Engineer: An exposed phenylalanine stands out on the strands of this site, which belongs to enhancer of rudimentary homolog from Chlorella desiccata.

The target sequence is MAAKGGAQGAGNPPATNSHTIVLVQPTIDKYTRTFYDFGTLSEALAGICDLFENRLRELNRSSGLVELRYEVADLFRFVDSLPDLSMLILDPNSRQYKPFGKNFIKNQLFRHCQELRRE

The starting minibinder, 94 residues long, is KRRRRRRRRGSEEEEEEAEEEMEILRQLFRILYRWFRDLPEDDEDDKEYLRRFFRKARRKANKIAKEGGSGDFKRIIQAVLYAIRKIIDAIKSQ

This is the structural model for those sequences.
């Protein structure tokens, strides 16, 4: 049906004003807990990709390869391997940070990676 | 001849926005405190330092909301996150 006429026309699927906080525990040691904040969801997703790519560079240091290629499945395994990962996204309607877990993040990363490949 | 609408025009909207901003800040403090409260598991000085920080940050947010800086909310969030980052870094450096 034509239920998406107005919503599709919005043309702003990544909310430019949705302040997003990423909470991450990169190792089993709680001392490694940290956070990052971003002006948009898209920037936060790119930040998670950066965490993964930095991890890949560490693992491939002996090979010396600079530009990495990976599939989205590799990114998903990285996310699942983190002891904890979540997002807080400021909802402009309720004016609350809404928490989202790994499943939401993986779905958003899938769309994010598709957009990057279409350049 | 005088109208009794002078207070309804501005102060009610500013007061309502300030209360909404306080609720957002209160939520943010609660979430981030829970995220980091286990860091100083065996260090009572760091536990007390973290508690003091969160009490102090809440007082500052209350003061700013009462003074009516509604256009400054983005800066308030950024300042809060910066202060939390500094405190967490300090705890980790010991």
């Amino acid at each position: 049906m034509a239920a998406k006429g107005g919503a599709q026309g919005a043309g702003n699927p990544p909310a430019t004003n949705s302040h997003t906080i990423v909470l991450v525990q990169p190792t089993i040691d709680k001392y490694t807990r940290t956070f990052y904040d971003f002006g948009t969801l898209s920037e936060a997703l790119a930040g998670i990709c950066d965490l993964f790519e930095n991890r890949l560079r560490e693992l491939n240091r002996s090979s010396g390869l600079v530009e990495l290629r990976y599939e989205v499945a590799d990114l998903f395994r990285f996310v699942d391997s983190l002891p904890d990962l979540s997002m807080l996204i400021l909802d402009p309607n309720s004016r609350q940070y809404k928490p989202f877990g790994k499943n939401f993040i993986k779905n958003q990363l899938f769309r994010h990676c598709q957009e990057l490949r279409r350049e | 001849k005088r109208r009794r609408r002078r207070r309804r025009r501005g102060s009610e909207e500013e007061e309502e926005e300030a209360e909404e901003e306080m609720e957002i800040l209160r939520q943010l403090f609660r979430i981030l405190y829970r995220w980091f409260r286990d860091l100083p598991e065996d260090d009572e000085d760091d536990k007390e330092y973290l508690r003091r920080f969160f009490r102090k940050a809440r007082r500052k947010a209350n003061k700013i909301a009462k003074e009516g800086g509604s256009g400054d909310f983005k800066r308030i969030i950024q300042a809060v996150l910066y202060a939390i980052r500094k405190i967490i870094d300090a705890i980790k450096s010991q």

How do they meet?

Analyst: Every structure and binding effect here is inferred by computation, not measured. That phenylalanine is the target's F35, covered by binder F36 from helix 1 and L81, I84 and R85 from helix 3. Helix 1 also runs from the target's R95 and Y97, past L23, to K30 and Y31.

Engineer: In what direction, if any, would I31F, I77D, R85Y and K92I move binding?

Analyst: Sharply downward, by prediction. No reliable pose emerges. Originally, binder I31 rests on target L88, R85 pairs with target D37, and K92 hydrogen-bonds to the backbone of target R33. Losing those polar links may matter, but the mutations cannot be judged separately.

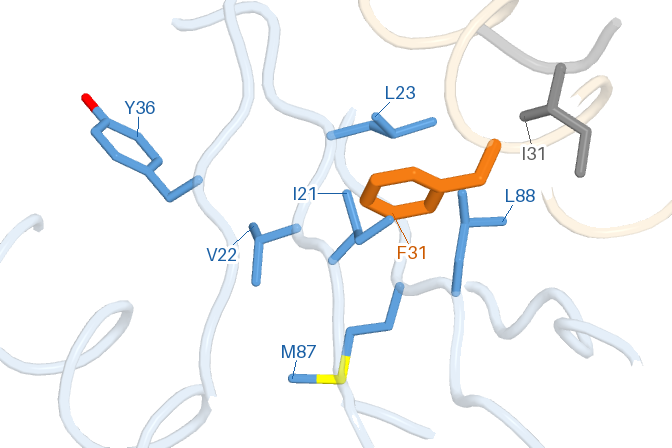
I31F laid onto the earlier pose near target L23 and L88, with the old side chain gray, the new one orange and target residues blue. Only one of the repeated predictions is pictured each time, with dashes for its possible hydrogen bonds; a bond that most other predictions lack is treated as absent in the text.

Engineer: Tell me plainly whether combining E20Q, Q27K, L28M and F36D helps or harms.

Analyst: It harms predicted binding badly, leaving the binder's placement uncertain. The variant removes the charge that pairs with target R95, alters Q27 and L28 against target Y97, and swaps the ring on target F35 for a carboxylate. Any of these could contribute.

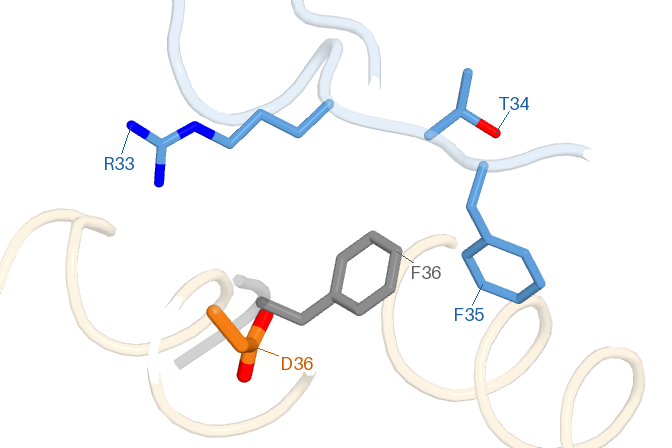
F36D beside target R33, T34 and F35.

Engineer: Could Q27H, L39G, L81A and R85V give a tighter hold?

Analyst: No, the modelled hold is far looser, with no dependable pose. Binder L39 originally touches target Y31, while L81 and R85 cover target F35. Smaller side chains plausibly leave both rings exposed, though Q27H may share the blame.

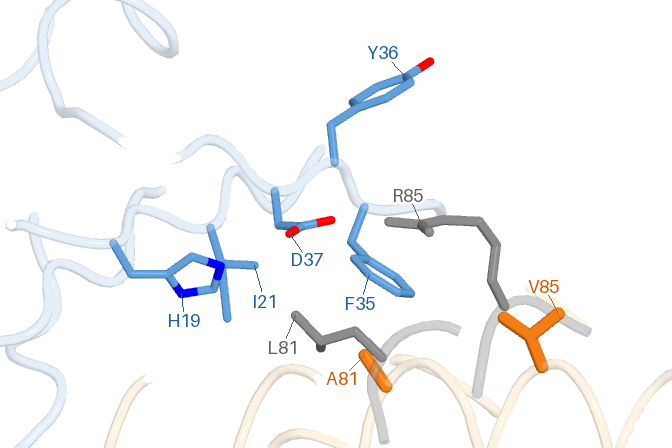
L81A and R85V laid onto the earlier pose near target I21, F35 and D37.

Engineer: I'd welcome your opinion on whether I77E pushes affinity up or down.

Analyst: Far down, in the prediction. I77, on helix 3, only grazes target H19 and Y97. Glutamate hydrogen-bonds to both, but binder Q27 and W35 lose some of their contacts. Perhaps the new bonds cannot repay the cost of drawing a charge out of water.

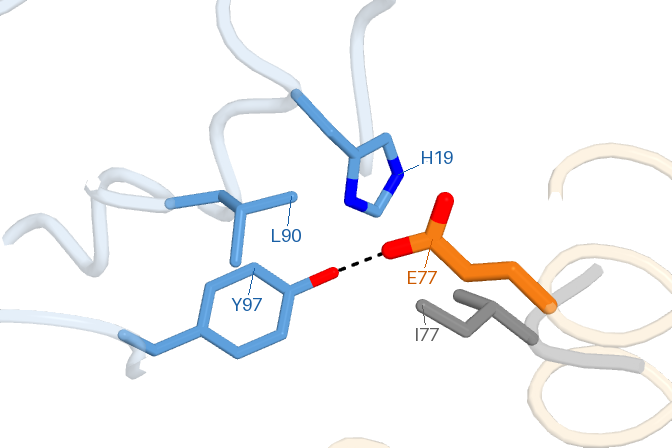
I77E with target H19, L90 and Y97.

Engineer: Would ordering I24D, L28Y, I31L and R85L give me a better binder?

Analyst: No, a far worse one is expected, and its docking is unresolved. Binder I24 and L28 normally lie against target Y97, where a charge or a bulky ring may fit poorly. R85L also gives up the salt bridge to target D37.

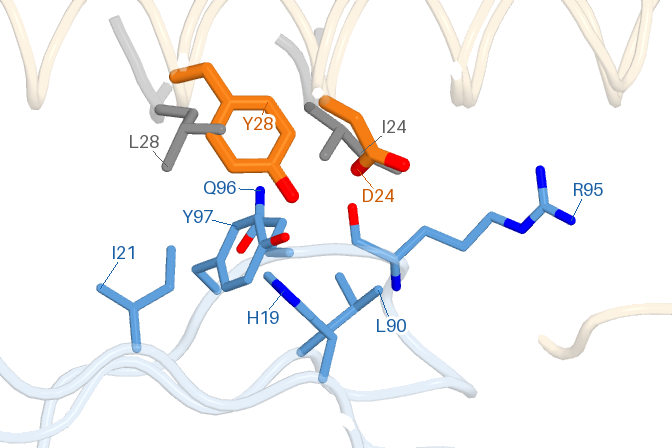
I24D and L28Y laid onto the earlier pose near target I21, R95 and Y97.

Engineer: Which way, if any, would L39N move binding?

Analyst: Steeply downward, as computed. Leucine on helix 1 leans on target Y31, whereas asparagine turns to target K30 and bonds to its backbone. Helix 3 gains some packing, while binder Q27 and W35 lose some. I infer that the tyrosine prefers a hydrophobic partner.

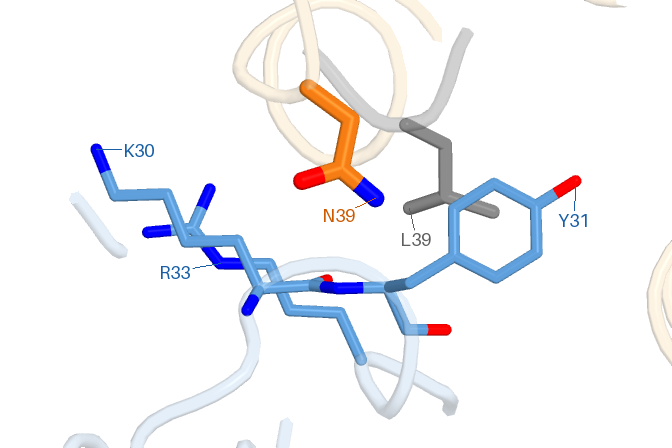
L39N with target K30, Y31 and R33.

Engineer: Does I77N help or harm?

Analyst: It harms predicted binding, though less than glutamate does. The light touch on target H19 and Y97 disappears, and binder Q27 and W35 again shed contacts, even as L32 and I88 reach target F35. Polarity seems unwelcome here even without a charge.

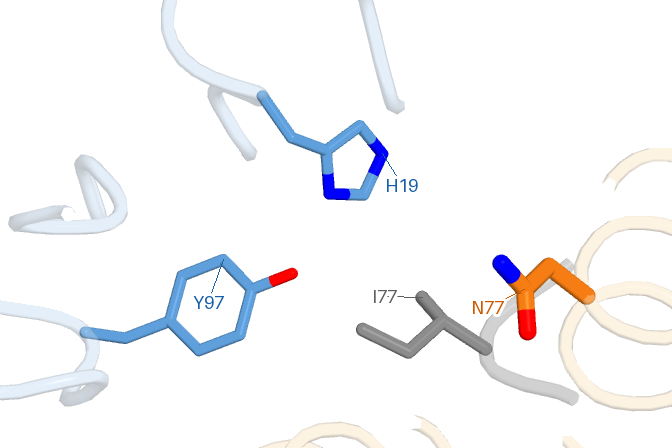
I77N near target H19 and Y97.

Engineer: Could L28F, F36D, L81F and I84L tighten the hold?

Analyst: No, the predicted hold is much looser, without a trustworthy pose. Binder F36, L81 and I84 all meet target F35 in the running best, so this variant reshapes much of that cluster and adds a charge. No single cause is isolated.

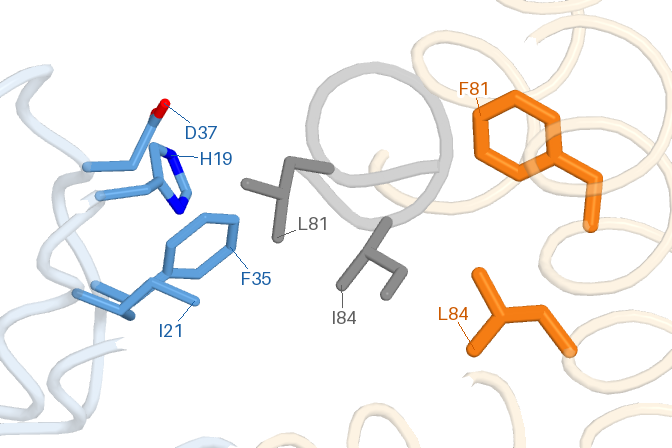
L81F and I84L laid onto the earlier pose near target I21, F35 and D37.

Engineer: Do I24E, L32E, R85L and I91F push affinity up or down?

Analyst: Predicted affinity goes far down, and no clear pose remains. Binder I24 sits against target R95 and Y97, and L32 skims target L23. Glutamates may suit those spots poorly, but the helix 3 mutations, which remove the charge facing target D37, could also be responsible.

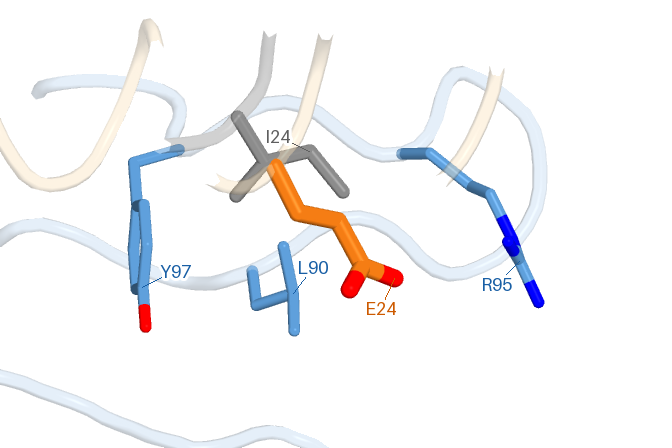
I24E laid onto the earlier pose near target L90, R95 and Y97.

Engineer: Would F36R alone be a better binder to order?

Analyst: No, it is predicted to be far worse. Phenylalanine lies across target R33, T34 and F35, and with arginine the binder finds no convincing placement. Lost aromatic packing is a likely reason, consistent with the F36D variants. Repulsion from target R33 may add to it.

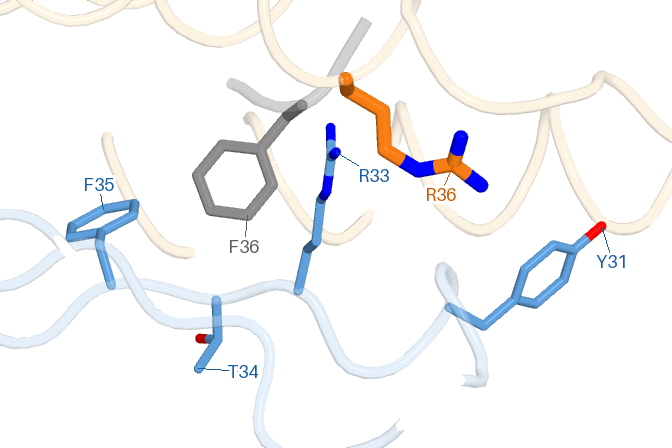
F36R with target Y31, R33, T34 and F35.

Engineer: In what direction would I77A move binding?

Analyst: Predicted binding stays about where it is, so the running best keeps isoleucine. Alanine brushes target H19 and Y97 just as lightly. Set beside glutamate and asparagine, it suggests that staying nonpolar matters more here than size.

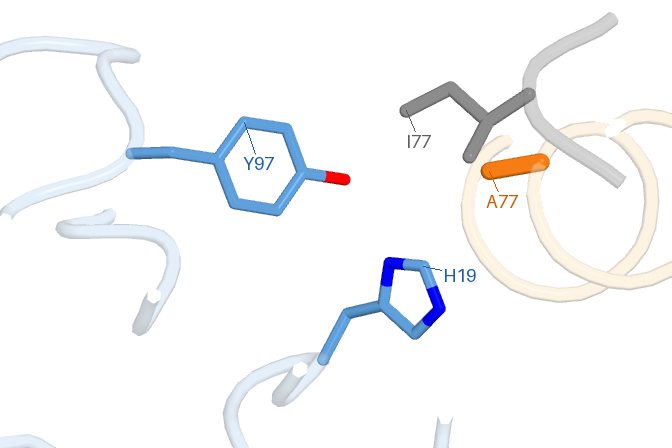
I77A near target H19 and Y97.

Engineer: Plainly, does L81W help or harm?

Analyst: It greatly harms modelled binding. Leucine fits among target I21, F35 and D37, while tryptophan yields no reliable pose. Both are hydrophobic, so I suspect the larger side chain lacks room.

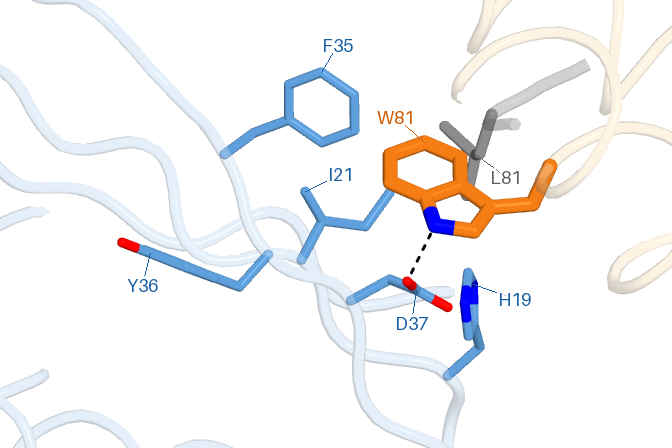
L81W with target I21, F35 and D37.

Engineer: Could D38E give a tighter hold?

Analyst: No, a looser one is predicted. Aspartate on helix 1 forms a salt bridge with target K30. The longer glutamate keeps it and also pairs with target R33, so the contacts do not explain the decline.

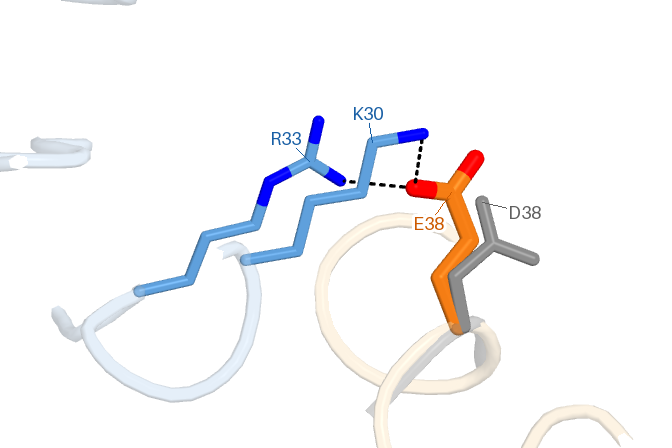
D38E with target K30 and R33.

Engineer: What is your view of I24V, L32N, W35F and L39N: affinity up or down?

Analyst: Far down, by computation, with the pose undetermined. Binder W35 spans target L23, V24, Q25, R33 and D84 and bonds to the backbone of target T34. Phenylalanine is smaller and lacks the ring NH donor. However, L39N is damaging alone, so W35F's share is unknown.

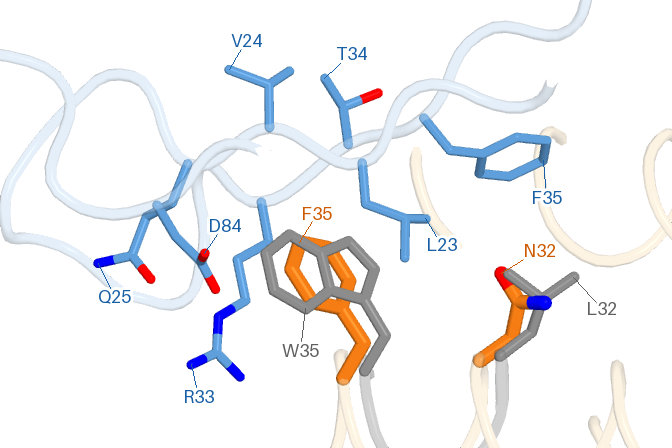
W35F and L32N near target L23, R33, T34 and D84.

Engineer: Would ordering L39M give me a better binder than I have now?

Analyst: Yes, a better one by prediction, and it becomes the running best. Methionine keeps leucine's contact with target Y31. Binder D46 gains a hydrogen bond to that tyrosine, while I91 loses its backbone bond to it and K92 its packing. A flexible hydrophobic chain may settle better against the ring that asparagine abandons.

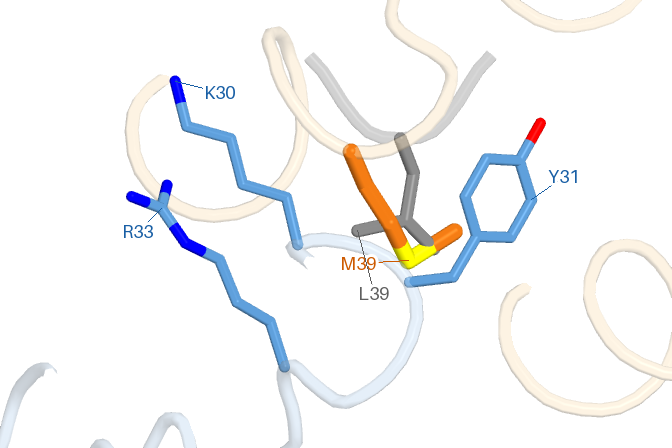
L39M with target K30, Y31 and R33.

Engineer: With L39M carried forward, which way would Q27N, I31H, P40V and K47M move binding?

Analyst: Strongly upward in the prediction, and all four join the running best. Like isoleucine, H31 touches target L88, but it also reaches target Y97 and P99 and hydrogen-bonds to the Y97 backbone. N27 keeps glutamine's bond to that backbone and its contact with target Q96, though it no longer rests on Y97. V40 meets target Y31 as proline does, and position 47 makes no lasting contact either way.

Elsewhere, binder M39 reaches target R33, E41 pairs with target K30, and Q78 bonds to target D37, while W35 leaves target Q25. Histidine's ability to both pack and hydrogen-bond may suit an exposed strand, but no mutation can take the credit alone.

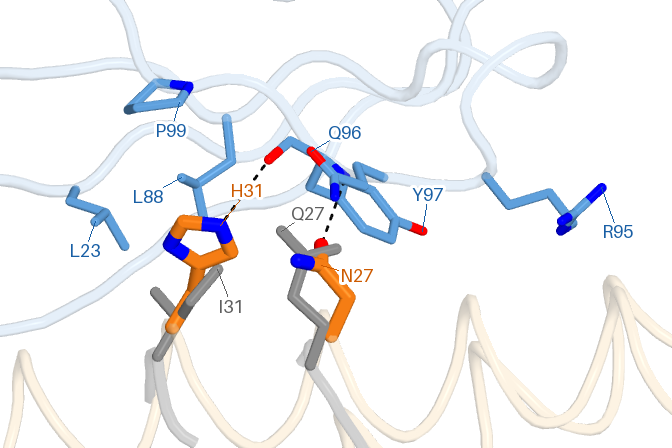
I31H and Q27N with target L88, Q96, Y97 and P99.

Engineer: On that running best, does W35T help or harm?

Analyst: It harms expected binding severely. Threonine retains contact with target L23 and the main-chain bond to target R33. It loses tryptophan's packing on target V24, R33 and D84, along with the bond to T34. New packing from helix 3 apparently cannot replace the broad indole ring.

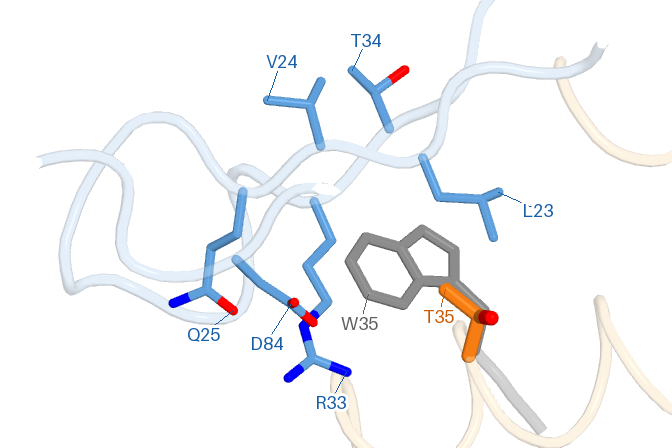
W35T with target L23, V24, R33, T34 and D84.

Engineer: Could E20I, E23D, F36N and M39Q tighten the hold?

Analyst: No, the computed hold is far looser. I20 touches target R95 without the former salt bridge, and position 23 stays off the target. N36 loses phenylalanine's contacts, and Q39 and V40 both leave target Y31. Binder E41 and Q78 lose their polar links too. Uncovering the target's aromatic rings is a plausible cause, though not an isolated one.

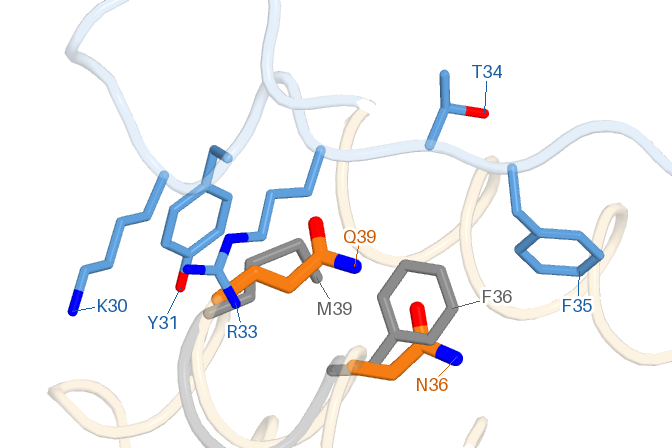
M39Q and F36N near target K30, Y31, R33 and F35.

Engineer: Which design is best overall?

Analyst: The one carrying Q27N, I31H, L39M, P40V and K47M. It is predicted to bind far better than the start, with a confidently modelled interface.

Its sequence is KRRRRRRRRGSEEEEEEAEEEMEILRNLFRHLYRWFRDMVEDDEDDMEYLRRFFRKARRKANKIAKEGGSGDFKRIIQAVLYAIRKIIDAIKSQ

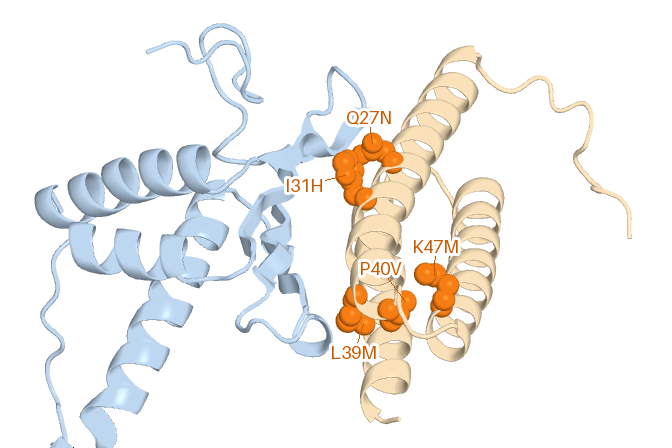
The final complex, with the target pale blue, the binder pale orange and side chains that differ from the start as orange spheres.

Engineer: What does this target want from a binder?

Analyst: The predictions favor an aromatic pair on helix 1, with W35 reaching target L23 and the T34 backbone, and F36 against target F35. On helix 3, L81, I84 and R85 complete the cover of that phenylalanine. Target Y31 appears to want a hydrophobic partner at binder position 39, where methionine is the best of those tried.

The favored design also bonds N27 and H31 to the backbone of target Y97, though their benefit appears only within a group of mutations. Binder I24 and L28 pack against that tyrosine, while E20 and E41 pair with target R95 and K30, respectively.

The predictions argue against shrinking W35, putting polar or charged residues at binder positions 36, 39 or 77, crowding position 81 with tryptophan, or lengthening D38 to glutamate. They favor preserving the hydrophobic fit, since an added hydrogen bond or salt bridge does not by itself make a better design.